Designing a minibinder for a Flavihumibacter PKD/chitinase domain-containing protein

The surface that this binder covers is made of beta strands and their connecting loops, where exposed isoleucines lie among polar and charged side chains. It belongs to a PKD/chitinase domain-containing protein from Flavihumibacter, and the sequence used here may be just one domain of it. All structures are models, and computation, not experiment, decides whether an edit strengthens binding, weakens it or leaves it alone.

Target sequence: MKALLVLLSVVSAHTFHADPEKNKQNLPPQANAGEDIAISTKDFVQLDGTASREPDGIISRYHWVQVSGTPVSIANPQAAITAISGASKGTYTFRLSVTDEKGSVSADEVKLVVKD

Starting binder: SPHHQADYAEAYAFQKATAASIYQYIQSYAAMFEPQLSGAARALGEKLKTVYEKLTALYEKGSEADAEEIERLRAEFYSIFRKLKRVFNELNRQ

Structure prediction before any mutation:
């Protein structure tokens, strides 16, 4: 009896995938703009959102914006990874927004410090 | 919802295109630095190709694809990409 009840609980947990409302729960994505970056002006500089995850769906969009520092150019703000140009010595902050297939959004920020 | 399949199809196409762009980026840099690549870096490049091909095939299956397998391969693909990016950044500083 106890073993049958445990098996029914496990089967019920797995067959709860047949419950459309539980399977339709839309958790937001987990935006990940990466670790803060410290570089020299000779280094190749990229914004990298490829560590972002979507545990119960699919990432459908990336969006990069600059939120502080002297304005720079973002080559493709809608790419998972993109170059920036025009960054001189200074400190910059960028925000990555990530959207899943249901339109749910999350964001993460990354700091860039350019030395010399 | 009646549009659930279409929502996934657009997201899969986007993720497939994203992976393809990243793979092309890696191929270009690998060709540029080829004489300087270590055996470990070359092995990462071969593994990236294998993972990329598997991931692309799953994206093309659409709603029939195993979502856990996609997420596992996507995480592996981008992990290898970030390692290779670090290698190329170091070679470029020389």
């Amino acid at each position: 009896m106890k073993a049958l009840l445990v098996l029914l609980s496990v089967v019920s947990a797995h067959t709860f995938h047949a419950d459309p409302e539980k399977n339709k729960q839309n958790l937001p994505p987990q935006a990940n703009a990466g670790e803060d970056i410290a570089i020299s002006t000779k280094d190749f500089v990229q914004l990298d959102g490829t560590a972002s995850r979507e545990p119960d769906g699919i990432i459908s969009r990336y969006h990069w914006v600059q939120v502080s520092g002297t304005p720079v150019s973002i080559a493709n703000p809608q790419a998972a990874i993109t170059a920036i140009s025009g960054a001189s010595k200074g400190t910059y902050t960028f925000r990555l927004s990530v959207t899943d297939e249901k339109g749910s959004v999350s964001a993460d920020e990354v700091k860039l410090v350019v030395k010399d | 919802s009646p549009h659930h399949q279409a929502d996934y199809a657009e997201a899969y196409a986007f993720q497939k295109a994203t992976a393809a762009s990243i793979y092309q980026y890696i191929q270009s840099y690998a060709a540029m630095f080829e004489p300087q690549l270590s055996g470990a870096a070359r092995a990462l490049g071969e593994k990236l190709k294998t993972v990329y091909e598997k991931l692309t095939a799953l994206y093309e299956k659409g709603s029939e694809a195993d979502a856990e397998e996609i997420e596992r391969l996507r995480a592996e693909f981008y992990s290898i990409f970030r390692k290779l990016k670090r290698v190329f950044n170091e070679l470029n500083r020389q």

The 94-residue binder meets the target mainly through its first and third helices. On helix 1, Y8, A11, Y12 and Q15 gather around target I58, while D7 lies against target E101. On helix 3, Y78 and R82 meet target T50, F81 rests on target I81, and E71, K85 and R93 form salt bridges with target R53, D48 and D43, respectively. Each variant is compared with the parent, meaning the best design up to that point.

What happens when K85L replaces a lysine on helix 3 with leucine?

Result: The variant is inferior by the score and is set aside. Leucine cannot keep the salt bridge to target D48 and only grazes target Q46. The binder shifts, its R82 takes over the pairing with D48, and its D7 and A11 lose their packing against target E101 and I58. The cost may therefore be spread over both helices.

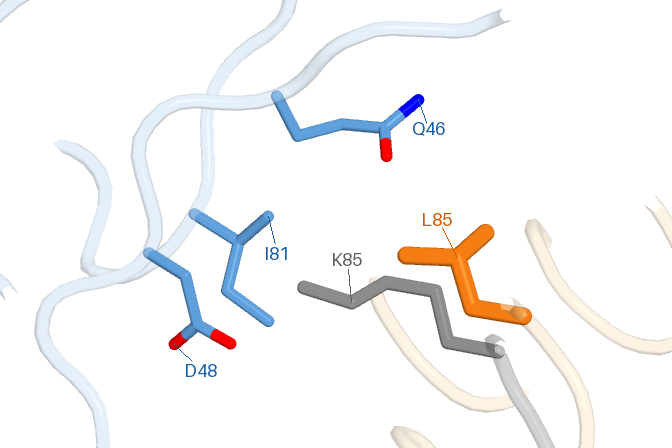
K85L near target Q46, D48 and I81, with the old side chain in gray, the new one in orange and target residues in blue. These views use one predicted model apiece and draw its polar contacts as dashes; a bond that most other predictions lack is treated as absent in the text.

How does D7R, a charge reversal on helix 1, affect the design?

Result: It is expected to enhance affinity, and this variant becomes the parent. Aspartate lies against target E101, whereas arginine makes only light contact with it. Since the packing does not grow, the likely benefit is electrostatic: a positive side chain replaces a negative one beside a glutamate.

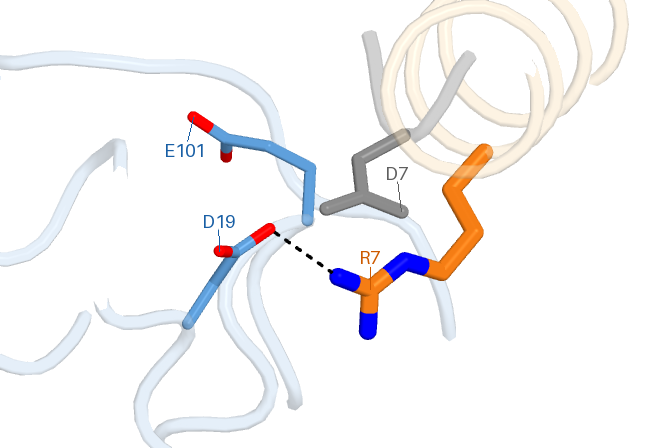
D7R with target D19 and E101.

Does it matter if T18S removes a methyl group from the middle of helix 1?

Result: The edit is expected to reduce affinity, so T18 stays. Threonine brushes target A80, and serine brushes target V11 instead. Binder R7 and E71 actually gain packing, so the contacts do not readily explain the decline.

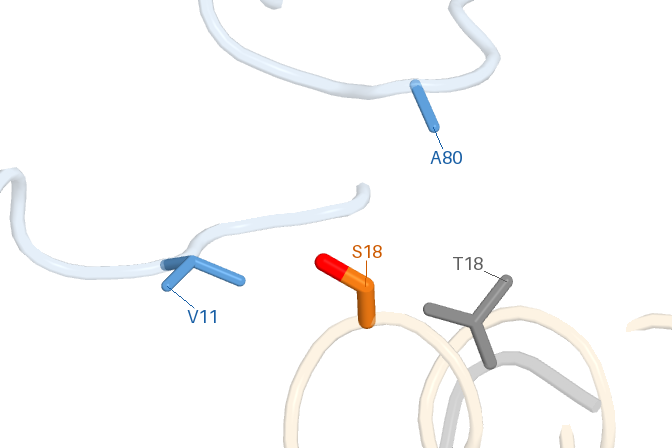
T18S with target V11 and A80.

What does Y59N do by exchanging an aromatic ring on helix 2 for a small amide?

Result: By the score, this variant is far inferior to the parent. Tyrosine reaches target I58, while asparagine has no lasting contact with the target. Covering that hydrophobic loop residue appears to be worth more than the hydrogen bonds that binder E71 and R82 gain to the target backbone. Binder Q15 also loses a hydrogen bond to target Y62.

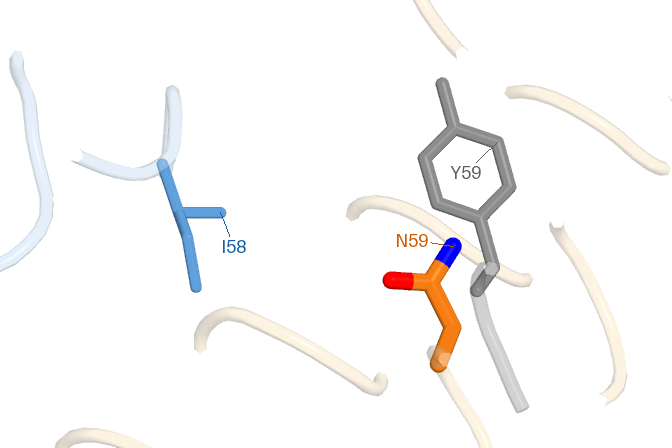
Y59N with target I58.

How does the binder fare with H3E/T18S/Y25L, all on helix 1?

Result: The combination is inferior by the score and is dropped. Positions 3 and 25 have no persistent target contact in either the parent or the variant, and position 18 loses its light touch on target A80. T18S is unfavorable alone and may contribute, but this variant cannot separate the three edits.

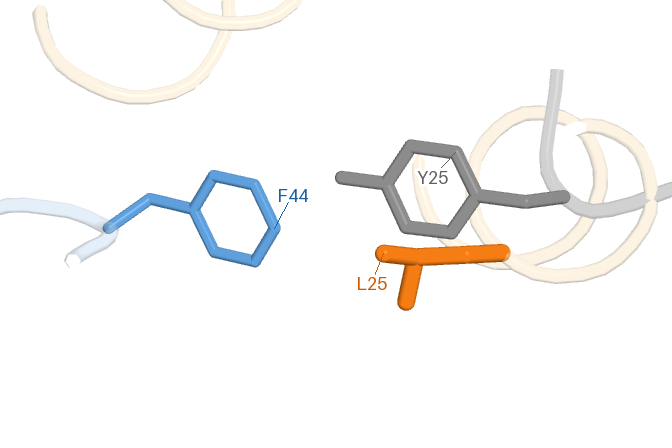
The Y25L edit of this variant, with target F44.

What does K85L do in a parent that carries D7R?

Result: Here it is expected to reduce affinity greatly. The parent's lysine sits at the edge of contact with target Q46 and D48, yet with leucine the binder cannot be placed reliably on the target. Losing a positive charge near D48 may matter, though there are no dependable new contacts to examine.

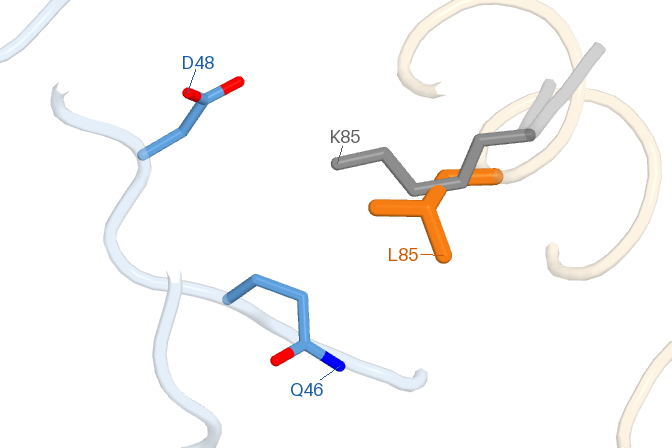
K85L with target Q46 and D48.

What follows from Y8Q/E71L/Y78T, which alters helices 1 and 3 together?

Result: The variant is far inferior by the score, and the parent stands. In the parent, Y8 lies against target E101, Y78 rests on target T50, and E71 forms a salt bridge with target R53. The variant has no trustworthy bound arrangement. Removing both broad rings and a charge pair plausibly takes away too much support, but no single edit can be blamed.

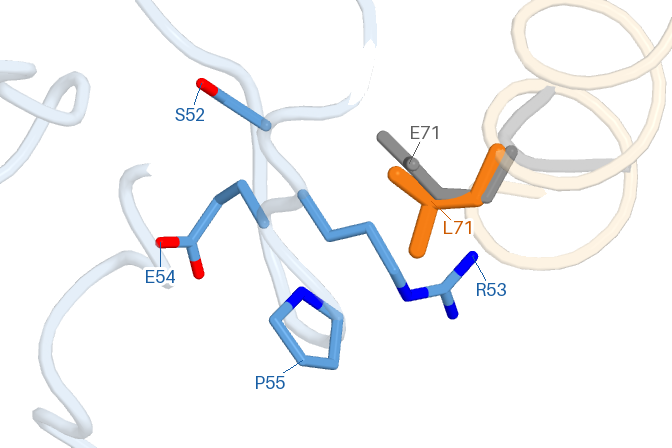
E71L, with the variant laid onto the parent's pose beside target S52, R53, E54 and P55.

And what of H4R/E71R/R82Y, which also spans those two helices?

Result: A large reduction in affinity is expected. The parent's H4 has no regular partner, but its E71 pairs with target R53 and its R82 hydrogen-bonds to target T50. Again, the modelled binder finds no convincing position. Arginine at 71 would bring like charges together, and tyrosine at 82 might forfeit the hydrogen bond, although neither effect is isolated.

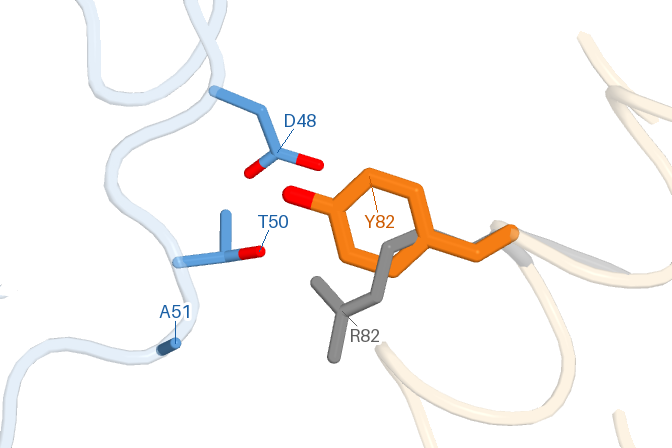
R82Y, with the variant laid onto the parent's pose beside target D48, T50 and A51.

What is the effect of H4K alone, near the start of helix 1?

Result: It is far inferior by the score and is not kept. Unlike the histidine, lysine just reaches target D19 and E21, whose charges should suit it, and binder R7 and Y8 gain packing nearby. Farther away, binder Q15 loses contact with target I58 and Y62, and binder E71 loses its salt bridge to target R53. Those losses may outweigh the local attraction.

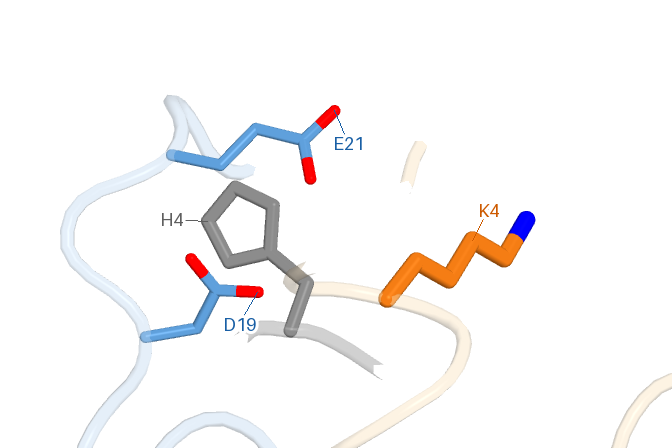
H4K near target D19 and E21, with the old binder laid onto the new pose.

What happens with H4K/F81V/K85L, which joins that helix 1 lysine to two aliphatic side chains on helix 3?

Result: This variant is far superior by the score and becomes the parent, with all three edits carried forward. The binder shifts on the target. Its V81 only skims target I81, where phenylalanine had packed, and L85 now rests against target Q46, which lysine had only grazed. Position 4 still has no stable partner, but binder R7 gains packing with target E101 and K102, and binder Y8 with target I58.

H4K and K85L are each unfavorable alone, so context matters. Perhaps the smaller valine lets the binder settle where leucine fits, but F81V is never tested alone and the credit belongs to the combination. The Q15 and E71 contacts lost with H4K alone are lost here too, so they cannot fully explain that earlier result.

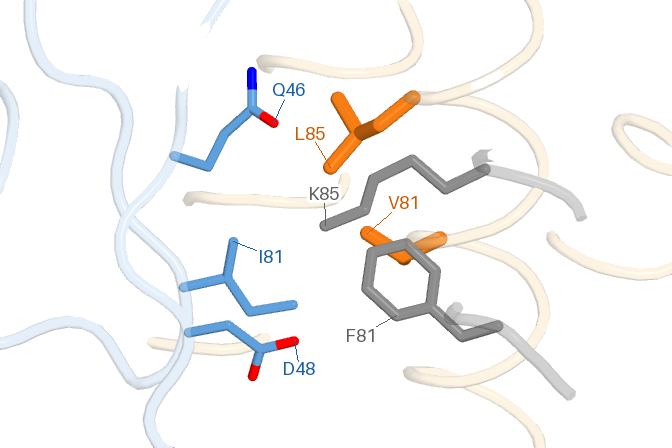
K85L and F81V with target Q46, D48 and I81.

How does N89E, which adds a negative charge late in helix 3, compare with this parent?

Result: It is expected to reduce affinity sharply. Asparagine fits against target D43 and F44 and hydrogen-bonds to the F44 backbone. Glutamate loses these contacts and brings its charge close to D43. Repulsion and the loss of a hydrogen-bond donor are both reasonable explanations, and N89 stays.

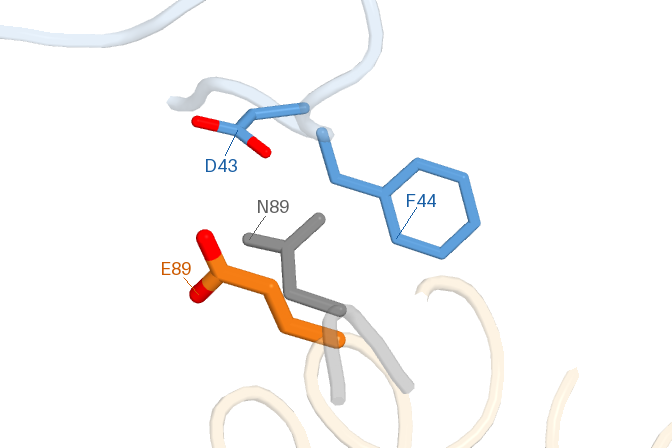
N89E with target D43 and F44.

What does Y25L do on helix 1 when made by itself?

Result: The variant is superior by the score and takes over as parent. Tyrosine had come to rest on target A83, whereas leucine lightly touches target Q46 and A83. Elsewhere, binder T18 gains a hydrogen bond to the backbone of target A80, Y29 gains one to target Q46, and M32 meets target F44, although binder F14 and T18 give up some packing. The smaller side chain may help by letting its neighbors sit more favorably.

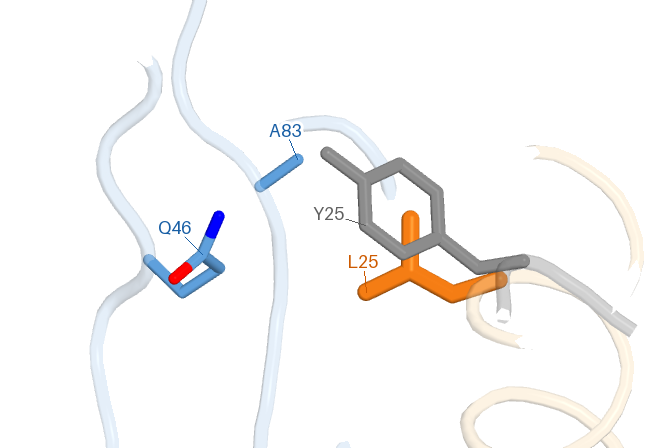
Y25L with target Q46 and A83.

What happens when A11L enlarges a hydrophobic side chain on the contact face of helix 1?

Result: The edit is expected to reduce affinity greatly, and alanine is retained. Both side chains contact target I58 and S60, but with leucine the binder's S1, Y8 and Y12 lose their contacts with target E21, E101 and I58, respectively. The added bulk probably props this end of the helix away from the surface.

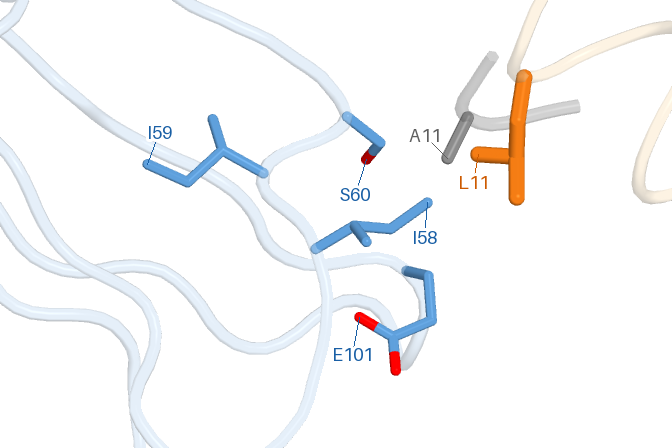
A11L with target I58, I59, S60 and E101.

Does N92K, near the end of helix 3, make a difference?

Result: The variant is about level with the parent by the score and is not adopted. Lysine preserves the asparagine's hydrogen bond to the backbone of target K42 and its contact with target F44, while adding packing against K42. Nearby, binder F88 and N89 gain contact with target F44, but N89 loses its bond to target Q46 and R93 leaves target D43. The gains and losses seem to cancel.

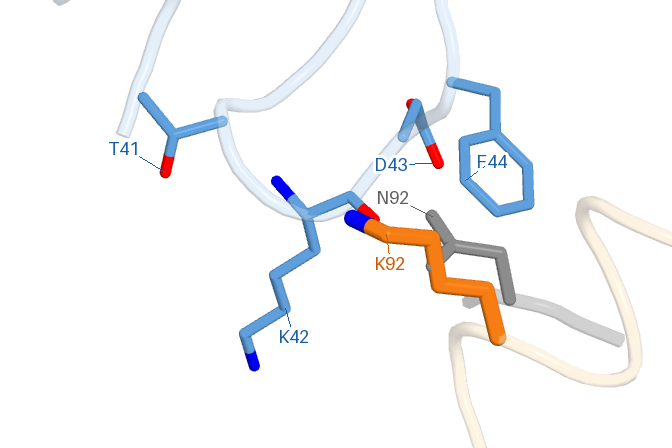
N92K with target T41, K42, D43 and F44.

How does helix 3 respond to the proline of N89P?

Result: By the score, the variant is far inferior. In this parent, asparagine hydrogen-bonds to target Q46, while proline keeps no consistent target contact. Binder R93 also loses its packing against target D43. Proline may distort the helix, and like glutamate it lacks the side-chain amide that this position appears to favor.

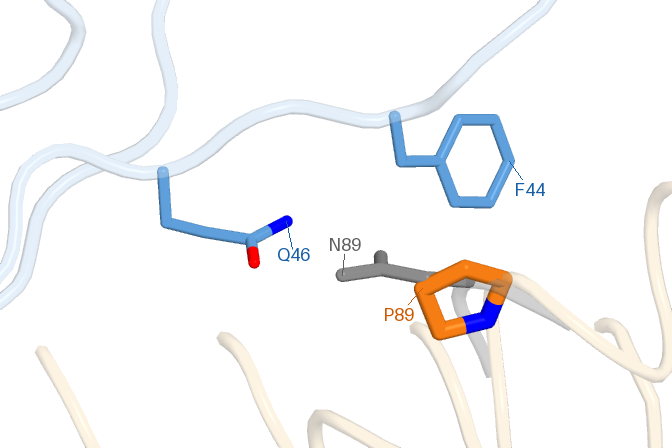
N89P with target F44 and Q46.

What does S1I do by making the binder's N-terminal residue hydrophobic?

Result: It is expected to reduce affinity by a wide margin, so serine stays. The serine hydrogen-bonds to target E21, whereas isoleucine finds no steady partner. Farther along the binder, T18, Y29 and M32 lose their contacts with target A80, Q46 and F44, which suggests that the terminal bond helps position helix 1.

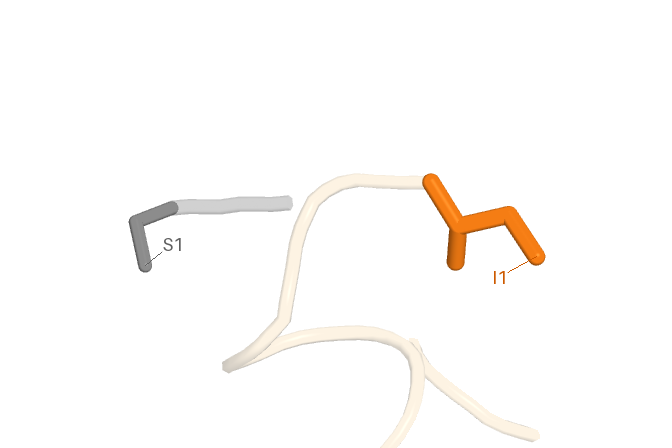
S1I, with the old binder laid onto the new pose and no target residue close enough to be drawn.

The best design overall is H4K/D7R/Y25L/F81V/K85L. It is far superior to the starting binder by the score, and its interface is predicted with confidence.

Final binder: SPHKQARYAEAYAFQKATAASIYQLIQSYAAMFEPQLSGAARALGEKLKTVYEKLTALYEKGSEADAEEIERLRAEFYSIVRKLLRVFNELNRQ

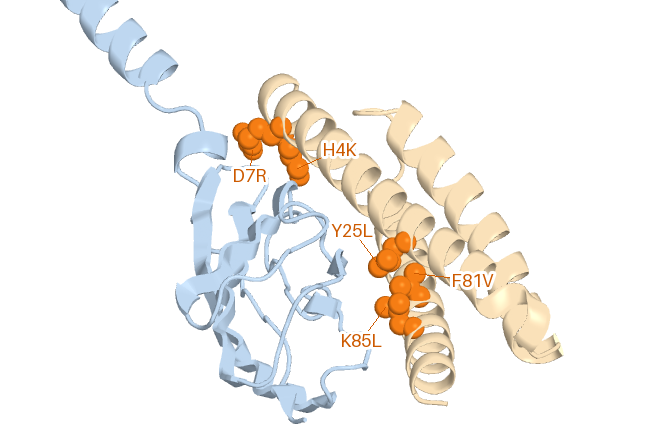
The whole final complex, with the target in pale blue, the binder in pale orange and side chains that differ from the start as orange spheres.

Against this target, the predictions favor a first helix that surrounds target I58 with aromatic Y8 and Y12 and a small A11, with Y59 retained on helix 2. They prefer polar S1 beside target E21, and arginine over aspartate at position 7 beside target E101. Binder Q15 and T18 supply hydrogen bonds to the target backbone, I22 covers target I81, and Y29, M32 and F33 cover target F44, with leucine preferred to tyrosine at position 25 in the final arrangement.

On helix 3, the predictions favor keeping Y78 and R82 against target T50 and the amide of N89 near target Q46, while position 92 accepts asparagine or lysine. Leucine at 85 is favored only in company with K4 and V81. The models argue against extra bulk at binder position 11, isoleucine at 1, serine at 18, asparagine at 59, and glutamate or proline at 89, and against making H4K or K85L alone.